Client: The target is a ubiquitin-like domain-containing protein from Eubacteriales: MNRERAVIYFTMRLKNGKKREVDLDVPLTITANELVVGLNSAYHLGINTEDIKHCFLKAENPIALLRGNKTLADYKVMNGTRITFVEGEQ

The starting minibinder is: DKVRILNLGKGPGPSLVVVKSDEGYVVNIYYYEEDEEDEPYMILKKSLEFPPETSVDEILREVEKKFKELFGRPLSEEEYEELKEFLQ

A model of the two together, with the target as the first chain:
């Protein structure tokens, strides 16, 4: 069956003052935990994924903290949702 | 620059997350226990990285080799075909 996808905007705010923005094409069936681990690996964010229950991403449109085993669909993430990672907050 | 992400094997058991970008491919292989309460059980078993010029066939071979090494079975036919389609 088809797997609904969305384009979302990911902003990374790094301690050196650097800011990175990328467009992510993601399946809405991905869980918050899966997304965090994937982005951490791809961008070397320094997130301690051995402590996954304390890992999250901040979302806007809608406003939510994306965490745990719930899917992006469960959080009502949609095309144009913005997610943000700030180095040092996890 | 546009990044595409795939997840496979949703639910208890072995799972993959694949990130495809202009810089290459990252394939995370993990064991996932589904828990709708706030206590998920997710263990990253291996992260594989491939340069952007890596062929789809080589990526498939390496991912399946490591997956079998970790879990004692190949990817299901459905998982393999979905991964292959995503990588192309």
């Amino acid at each position: 069956m088809n797997r609904e996808r969305a384009v979302i905007y990911f902003t990374m705010r790094l301690k050196n003052g650097k800011k990175r923005e990328v467009d992510l094409d993601v399946p809405l069936t991905i869980t918050a935990n899966e997304l965090v681990v994937g982005l951490n690996s791809a961008y070397h964010l320094g997130i301690n994924t051995e402590d996954i229950k304390h890992c999250f991403l901040k979302a806007e449109n809608p406003i939510a903290l994306l965490r745990g085993n719930k899917t992006l669909a469960d959080y009502k993430v949609m095309n144009g949702t913005r997610i943000t990672f700030v180095e040092g907050e996890q | 620059d546009k990044v595409r992400i795939l997840n496979l094997g949703k639910g208890p058991g072995p799972s993959l997350v694949v990130v495809k970008s202009d810089e290459g491919y990252v394939v995370n292989i993990y064991y996932y226990e589904e828990d709708e309460e706030d206590e998920p059980y997710m263990i990253l078993k291996k992260s594989l990285e491939f340069p952007p010029e890596t062929s789809v066939d080589e990526i498939l071979r390496e991912v399946e080799k490591k997956f079998k090494e970790l879990f004692g079975r190949p990817l299901s036919e459905e998982e393999y075909e979905e991964l292959k389609e995503f990588l192309q």

Consultant: Every structure and binding outcome here is a prediction, with no measurement behind it.

Client: What do the swaps V17R and V19I do? In the binder's second strand, V17 rests on target E34, and V19 on target G38 and A42.

Consultant: Computed binding goes down sharply. R17 forms a salt bridge with target E34, but I19 loses target A42, and binder N7 loses its hydrogen bonds to target R3. Larger side chains may crowd the target's helix.

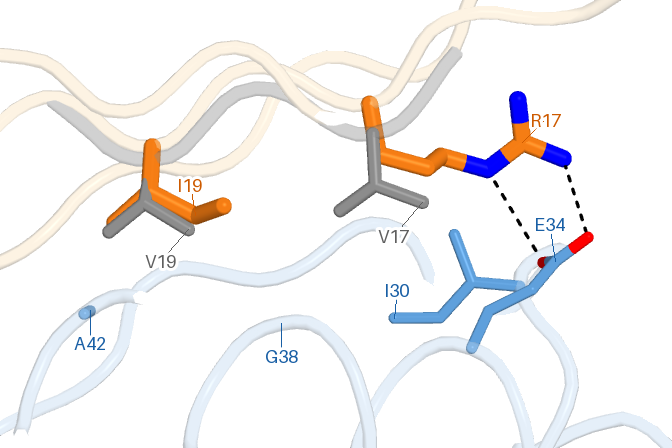
V19I and V17R beside target I30, E34, G38 and A42, with old side chains gray, new ones orange and target residues blue. Dashes in these pictures mark polar contacts in a single prediction; a bond that most other predictions lack is treated as absent in the text.

Client: And D1V, I5D and E33H? Binder D1 grazes target V22 and D23, and E33 has no steady partner. I5, in the first strand, packs on target V26 and makes backbone bonds to target R5 and D25.

Consultant: The set is predicted to be very harmful, and no reliable pose emerges. I suspect I5D, which puts a charge at a hydrophobic contact, though it is not isolated.

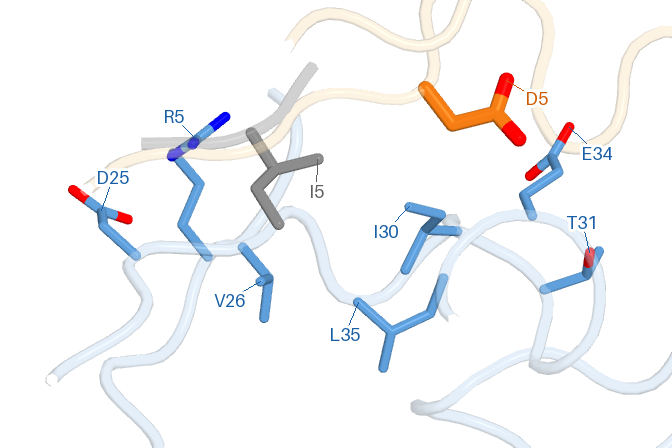
I5D laid onto the earlier design's pose, near target R5, D25, V26 and I30.

Client: What about E33D and L44P, in binder strands three and four? Neither original residue steadily touches the target.

Consultant: This variant outperforms the start in silico and becomes the reference, the design that further swaps build on. P44 packs against target E50, while D33 stays unengaged. The added contact may help, although proline usually strains a strand and neither swap can be credited alone.

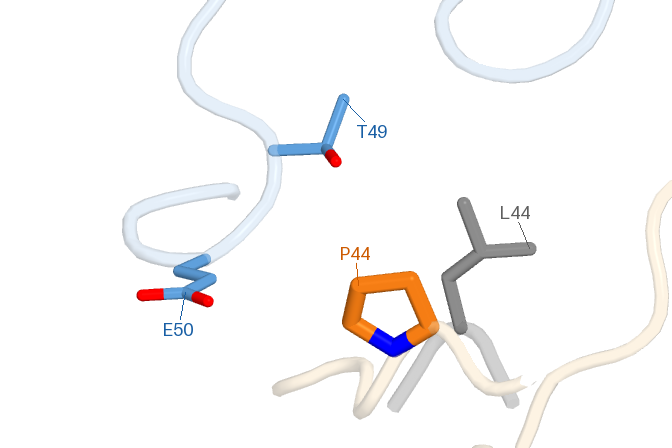
L44P with target T49 and E50.

Client: Next, E39R, E85D and F86L. Binder loop residue E39 has no steady contact, while E85 and F86, in the second helix, brush target N2 and R5 respectively.

Consultant: Computed binding falls steeply, with no trustworthy pose. Such faint original contacts do not explain why.

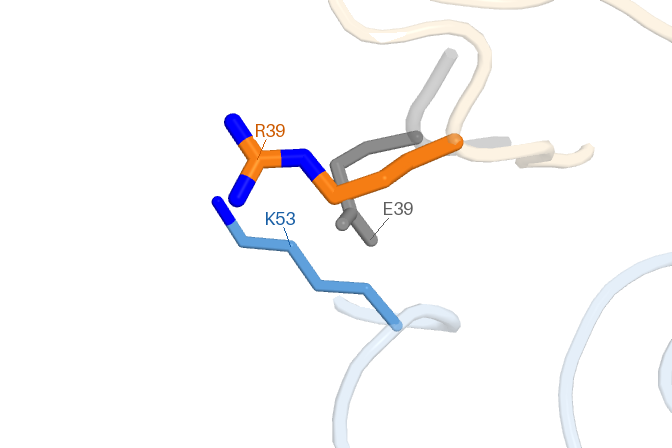
E39R laid onto the earlier design's pose, near target K53.

Client: How do L8R, E23R and M42I fare? Binder L8 skims target R3, E23 forms a salt bridge with target R20, and M42 lies against target N33, V37 and I52.

Consultant: They underperform badly in silico. R8 finds no partner, I42 loses target I52, and R23 gives up the salt bridge. Placing a positive charge near target R20 plausibly contributes.

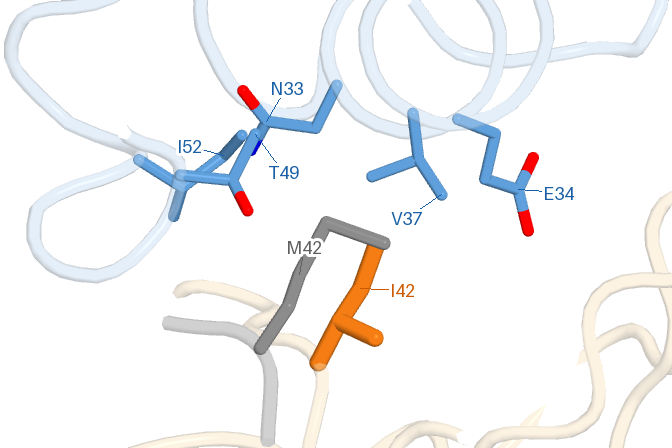
M42I among target N33, E34, V37, T49 and I52.

Client: And D1N, K2I and R4Y? Binder D1 packs on target V22 and bonds to the backbone of target D23, which K2 grazes. R4 forms a salt bridge with target D25 and sits near target R5.

Consultant: The combination is predicted to be helpful and becomes the reference. N1 only brushes target D23, but I2 packs on target D23 and D25, and Y4 on D25. Better packing and relief of repulsion from target R5 may outweigh the lost salt bridge.

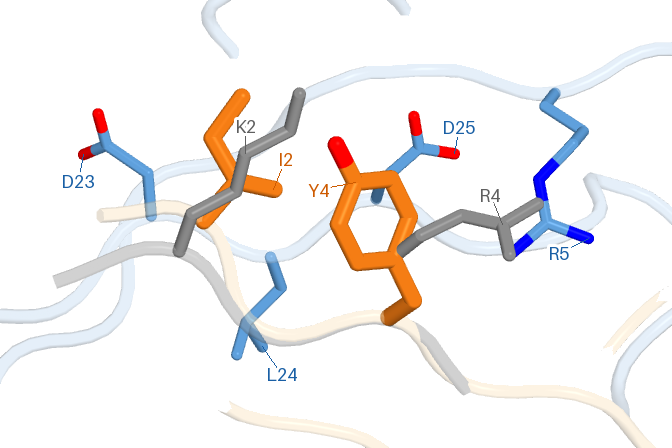
R4Y and K2I against target R5, D23, L24 and D25.

Client: What of M42L and E81R? Binder M42 now covers target N33, E34 and V37, while E81 has no steady contact.

Consultant: They are predicted to be harmless, and the reference stays. L42 covers the same residues and R81 remains unengaged, so leucine seems an adequate hydrophobic substitute.

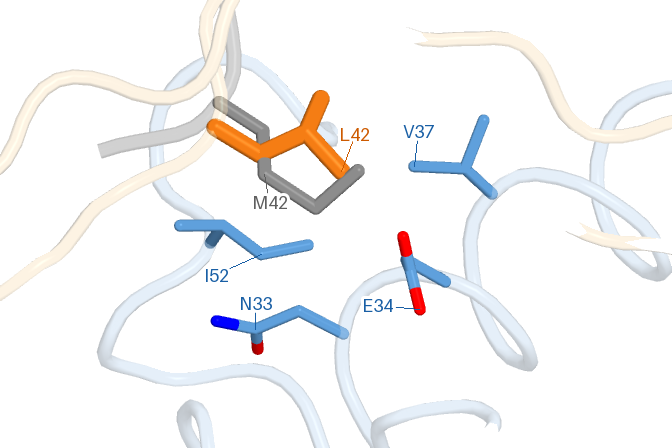
M42L with target N33, E34, V37 and I52.

Client: How about N1D, F67Y and K68R? Binder N1 grazes target D23, and the other two, in the first helix, have no steady target partner.

Consultant: Computed binding holds level. The contacts are unchanged, which suggests that N1D mattered little in the earlier direction, as D1N.

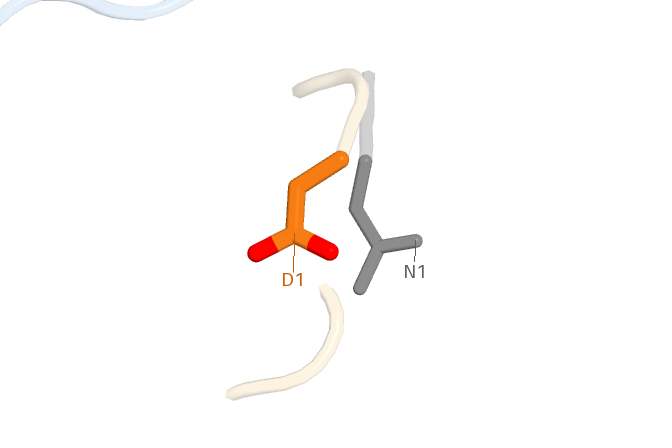
N1D, with no target residue close enough to draw.

Client: And I2N with Y41F? Binder I2 packs on target D23 and D25, while Y41 makes no lasting contact.

Consultant: The variant matches the reference in silico. N2 only skims target V7, D23 and D25, and F41 brushes target I52. Close packing at binder position 2 therefore looks dispensable, which hints that R4Y drove the earlier gain.

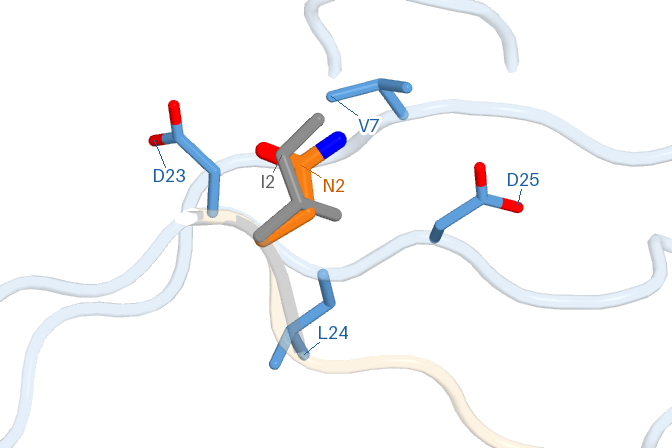
I2N near target V7, D23, L24 and D25.

Client: What happens with N28I, Y32N and F86I? In the binder's third strand, N28 packs on target V37 and hydrogen-bonds to target S41. Y32 bonds to target T31 and N69 and leans on target E34, while F86 grazes target R5.

Consultant: Computed binding drops a long way. I28 packs on target V37 and S41, but its side chain cannot hydrogen-bond, and N32 and I86 have no steady contacts. Losing polar bonds and tyrosine's reach is a likely cause.

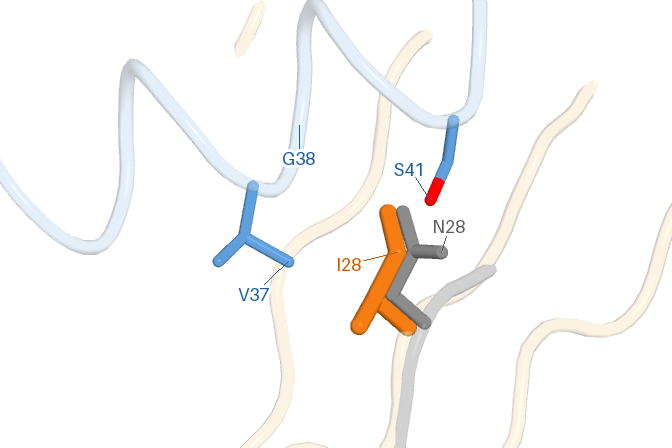
N28I facing target V37, G38 and S41.

Client: Then V26I and E39K? Binder V26 lightly touches target S41 and A42, and E39 now brushes target K53.

Consultant: These are predicted to be harmless. I26 packs on target S41 and A42 while binder V19 loses A42, perhaps an even trade. K39 still brushes target K53, so positive charge here seems an unlikely explanation for the E39R variant's fall.

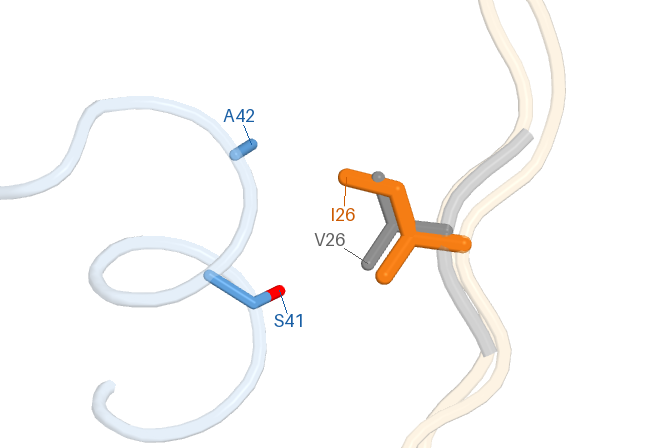
V26I beside target S41 and A42.

Client: What about V3I and Y4V? Binder V3 pairs its backbone with target D23 and D25 and packs on target L24, while Y4 rests on target D25.

Consultant: The pair underperforms heavily in silico. I3 keeps the pairing and reaches target Y43, but V4 hardly meets target D25, and binder N7 loses its bonds to target R3. Lost aromatic packing or extra bulk at position 3 could be unsettling the strand.

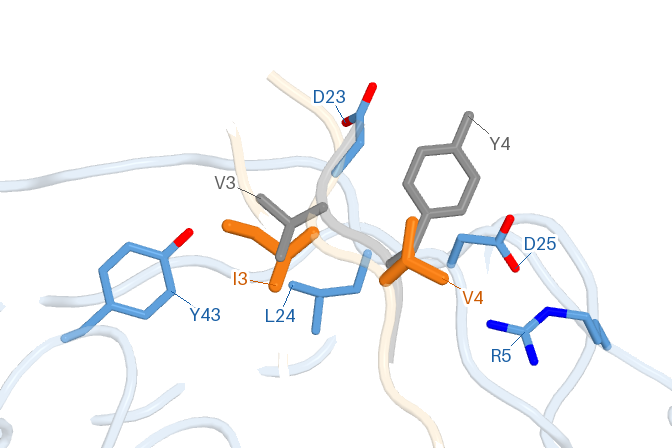
V3I and Y4V with target R5, D23, L24, D25 and Y43.

Client: And N7K, M42L and E49R? Binder N7 hydrogen-bonds to target R3 and E34 and packs on target I30 and E34. M42 covers target N33, E34 and V37, and E49 grazes target H44.

Consultant: Computed binding is about the same. K7 loses target R3 but forms a salt bridge with E34, and L42 keeps methionine's contacts. R49 bonds to target H44 and the backbone of target S41 and A42. These gains may offset the loss.

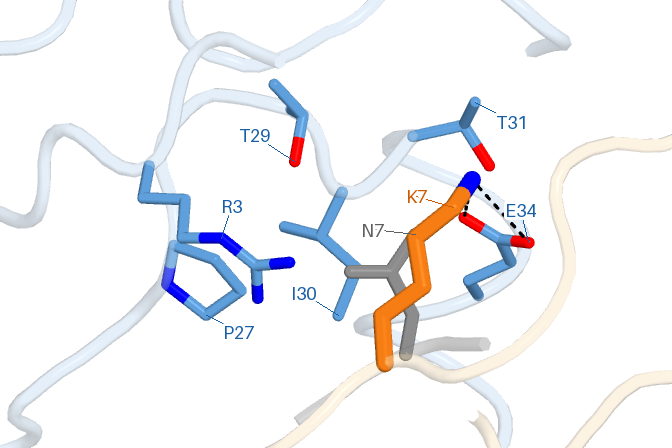
N7K near target R3, I30 and E34.

Client: How do I2V, E85D and F86D do? Binder I2 lies on target D23 and D25, E85 skims target M1 and N2, and F86 skims target R5.

Consultant: They are predicted to be very harmful, although D86 gains a salt bridge with target R3. V2 keeps only target D25, and D85 loses touch. Since I2N is tolerated, I suspect the helix swaps, as aspartate favors helices poorly and F86 may support the binder's fold.

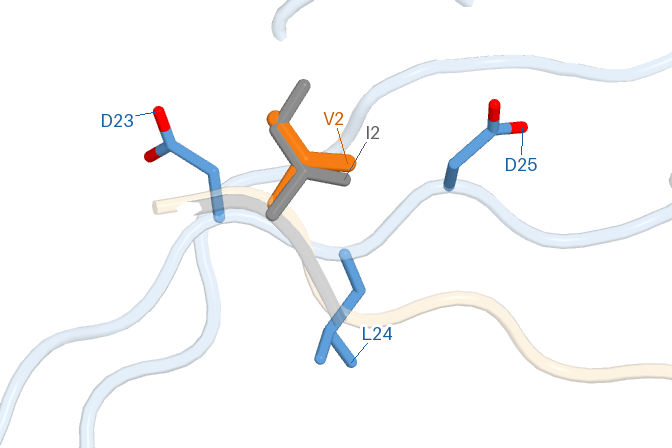
I2V beside target D23, L24 and D25.

Client: What of D38W, P40L and M42T? Binder D38 has no steady partner, P40 rests on target N69, and M42 on target N33, E34 and V37.

Consultant: The variant ties with the reference in silico. W38 stays unengaged, L40 makes backbone bonds with target N69, and T42 bonds to target N33 and N69. Hydrogen bonds apparently can replace packing here.

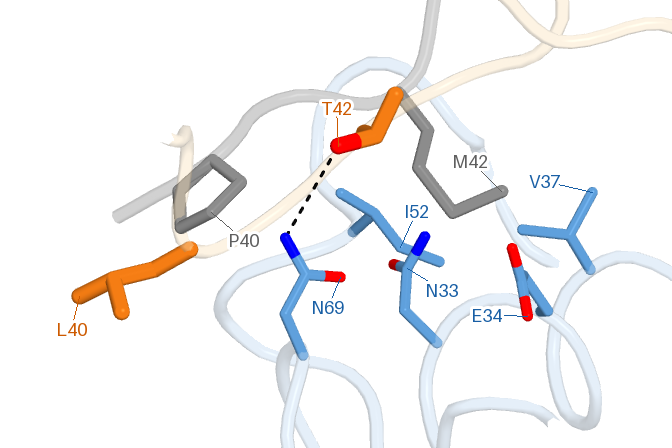
M42T and P40L near target N33, V37 and N69.

Client: And N1A with I5L? Binder N1 grazes target D23. I5 packs on target L24 and V26, with backbone bonds to target R5 and D25.

Consultant: Computed binding barely moves. A1 still grazes target D23, while L5 keeps isoleucine's contacts and adds target I30. This site seems to accept either hydrophobic shape.

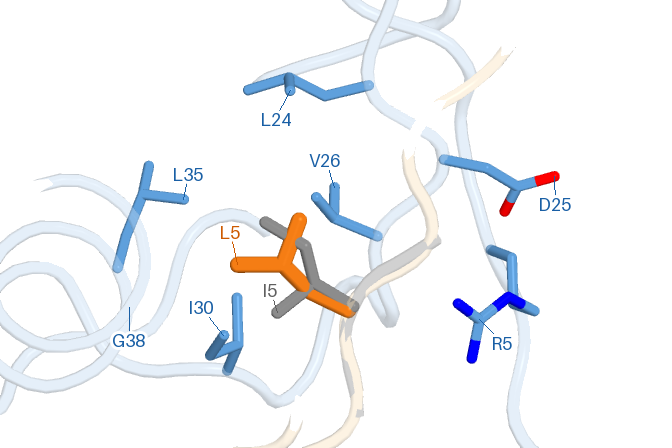
I5L among target R5, L24, D25, V26 and I30.

Client: What about I2W, V3K and N7S? Binder I2 and V3 lie along target D23 to D25, V3 through backbone pairing, and N7 bonds to target R3 and E34.

Consultant: Computed binding goes down steeply. W2 packs on target V7, L24 and D25, but K3 loses its bond to target D23, S7 keeps only target E34, and binder I5 loses its backbone bonds. The strand pairing probably frays, perhaps because lysine suits target L24 poorly.

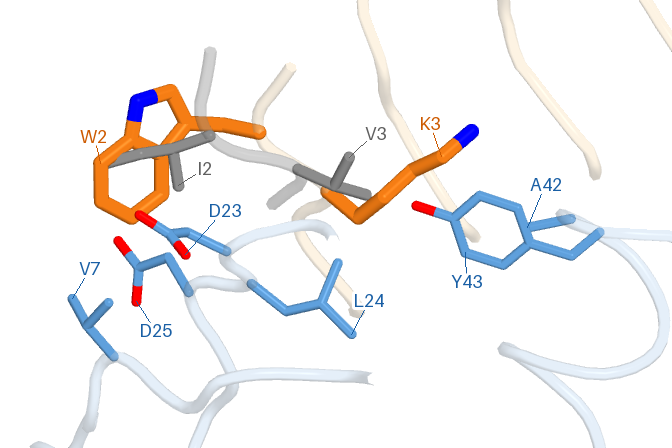
V3K and I2W with target V7, D23, L24, D25 and Y43.

Client: Which design comes out best?

Consultant: The reference carrying D1N, K2I, R4Y, E33D and L44P, which outperforms the start in silico and has a confidently modelled interface: NIVYILNLGKGPGPSLVVVKSDEGYVVNIYYYDEDEEDEPYMIPKKSLEFPPETSVDEILREVEKKFKELFGRPLSEEEYEELKEFLQ

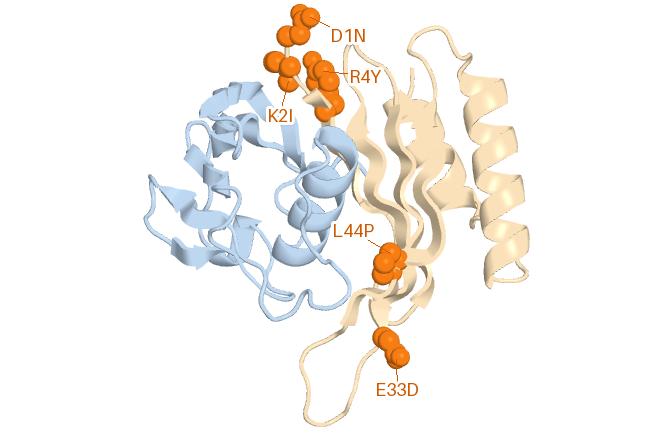
The final complex, target pale blue and binder pale orange, with side chains that differ from the start as orange spheres.

Client: So what does this target want from a binder?

Consultant: The predictions favor a first strand paired with target D23 to D25, with valine at binder position 3, tyrosine at 4, and isoleucine or leucine at 5. Position 7 suits a polar side chain, asparagine or lysine, that reaches target I30 and E34.

Against the target's helix, they favor small hydrophobic residues at binder 17 and 19, and hydrogen bonds from N28, Y30 and Y32. Position 42 accepts methionine, leucine or, alongside L40, threonine. The favored design also keeps P44 and salt bridges from binder E23 to target R20 and binder E82 to target R3.

Avoid charge at binder 3 or 5, extra bulk at 17 and 19, reversing E23, and replacing F86. Each warning comes from combined swaps, so the individual blame remains uncertain.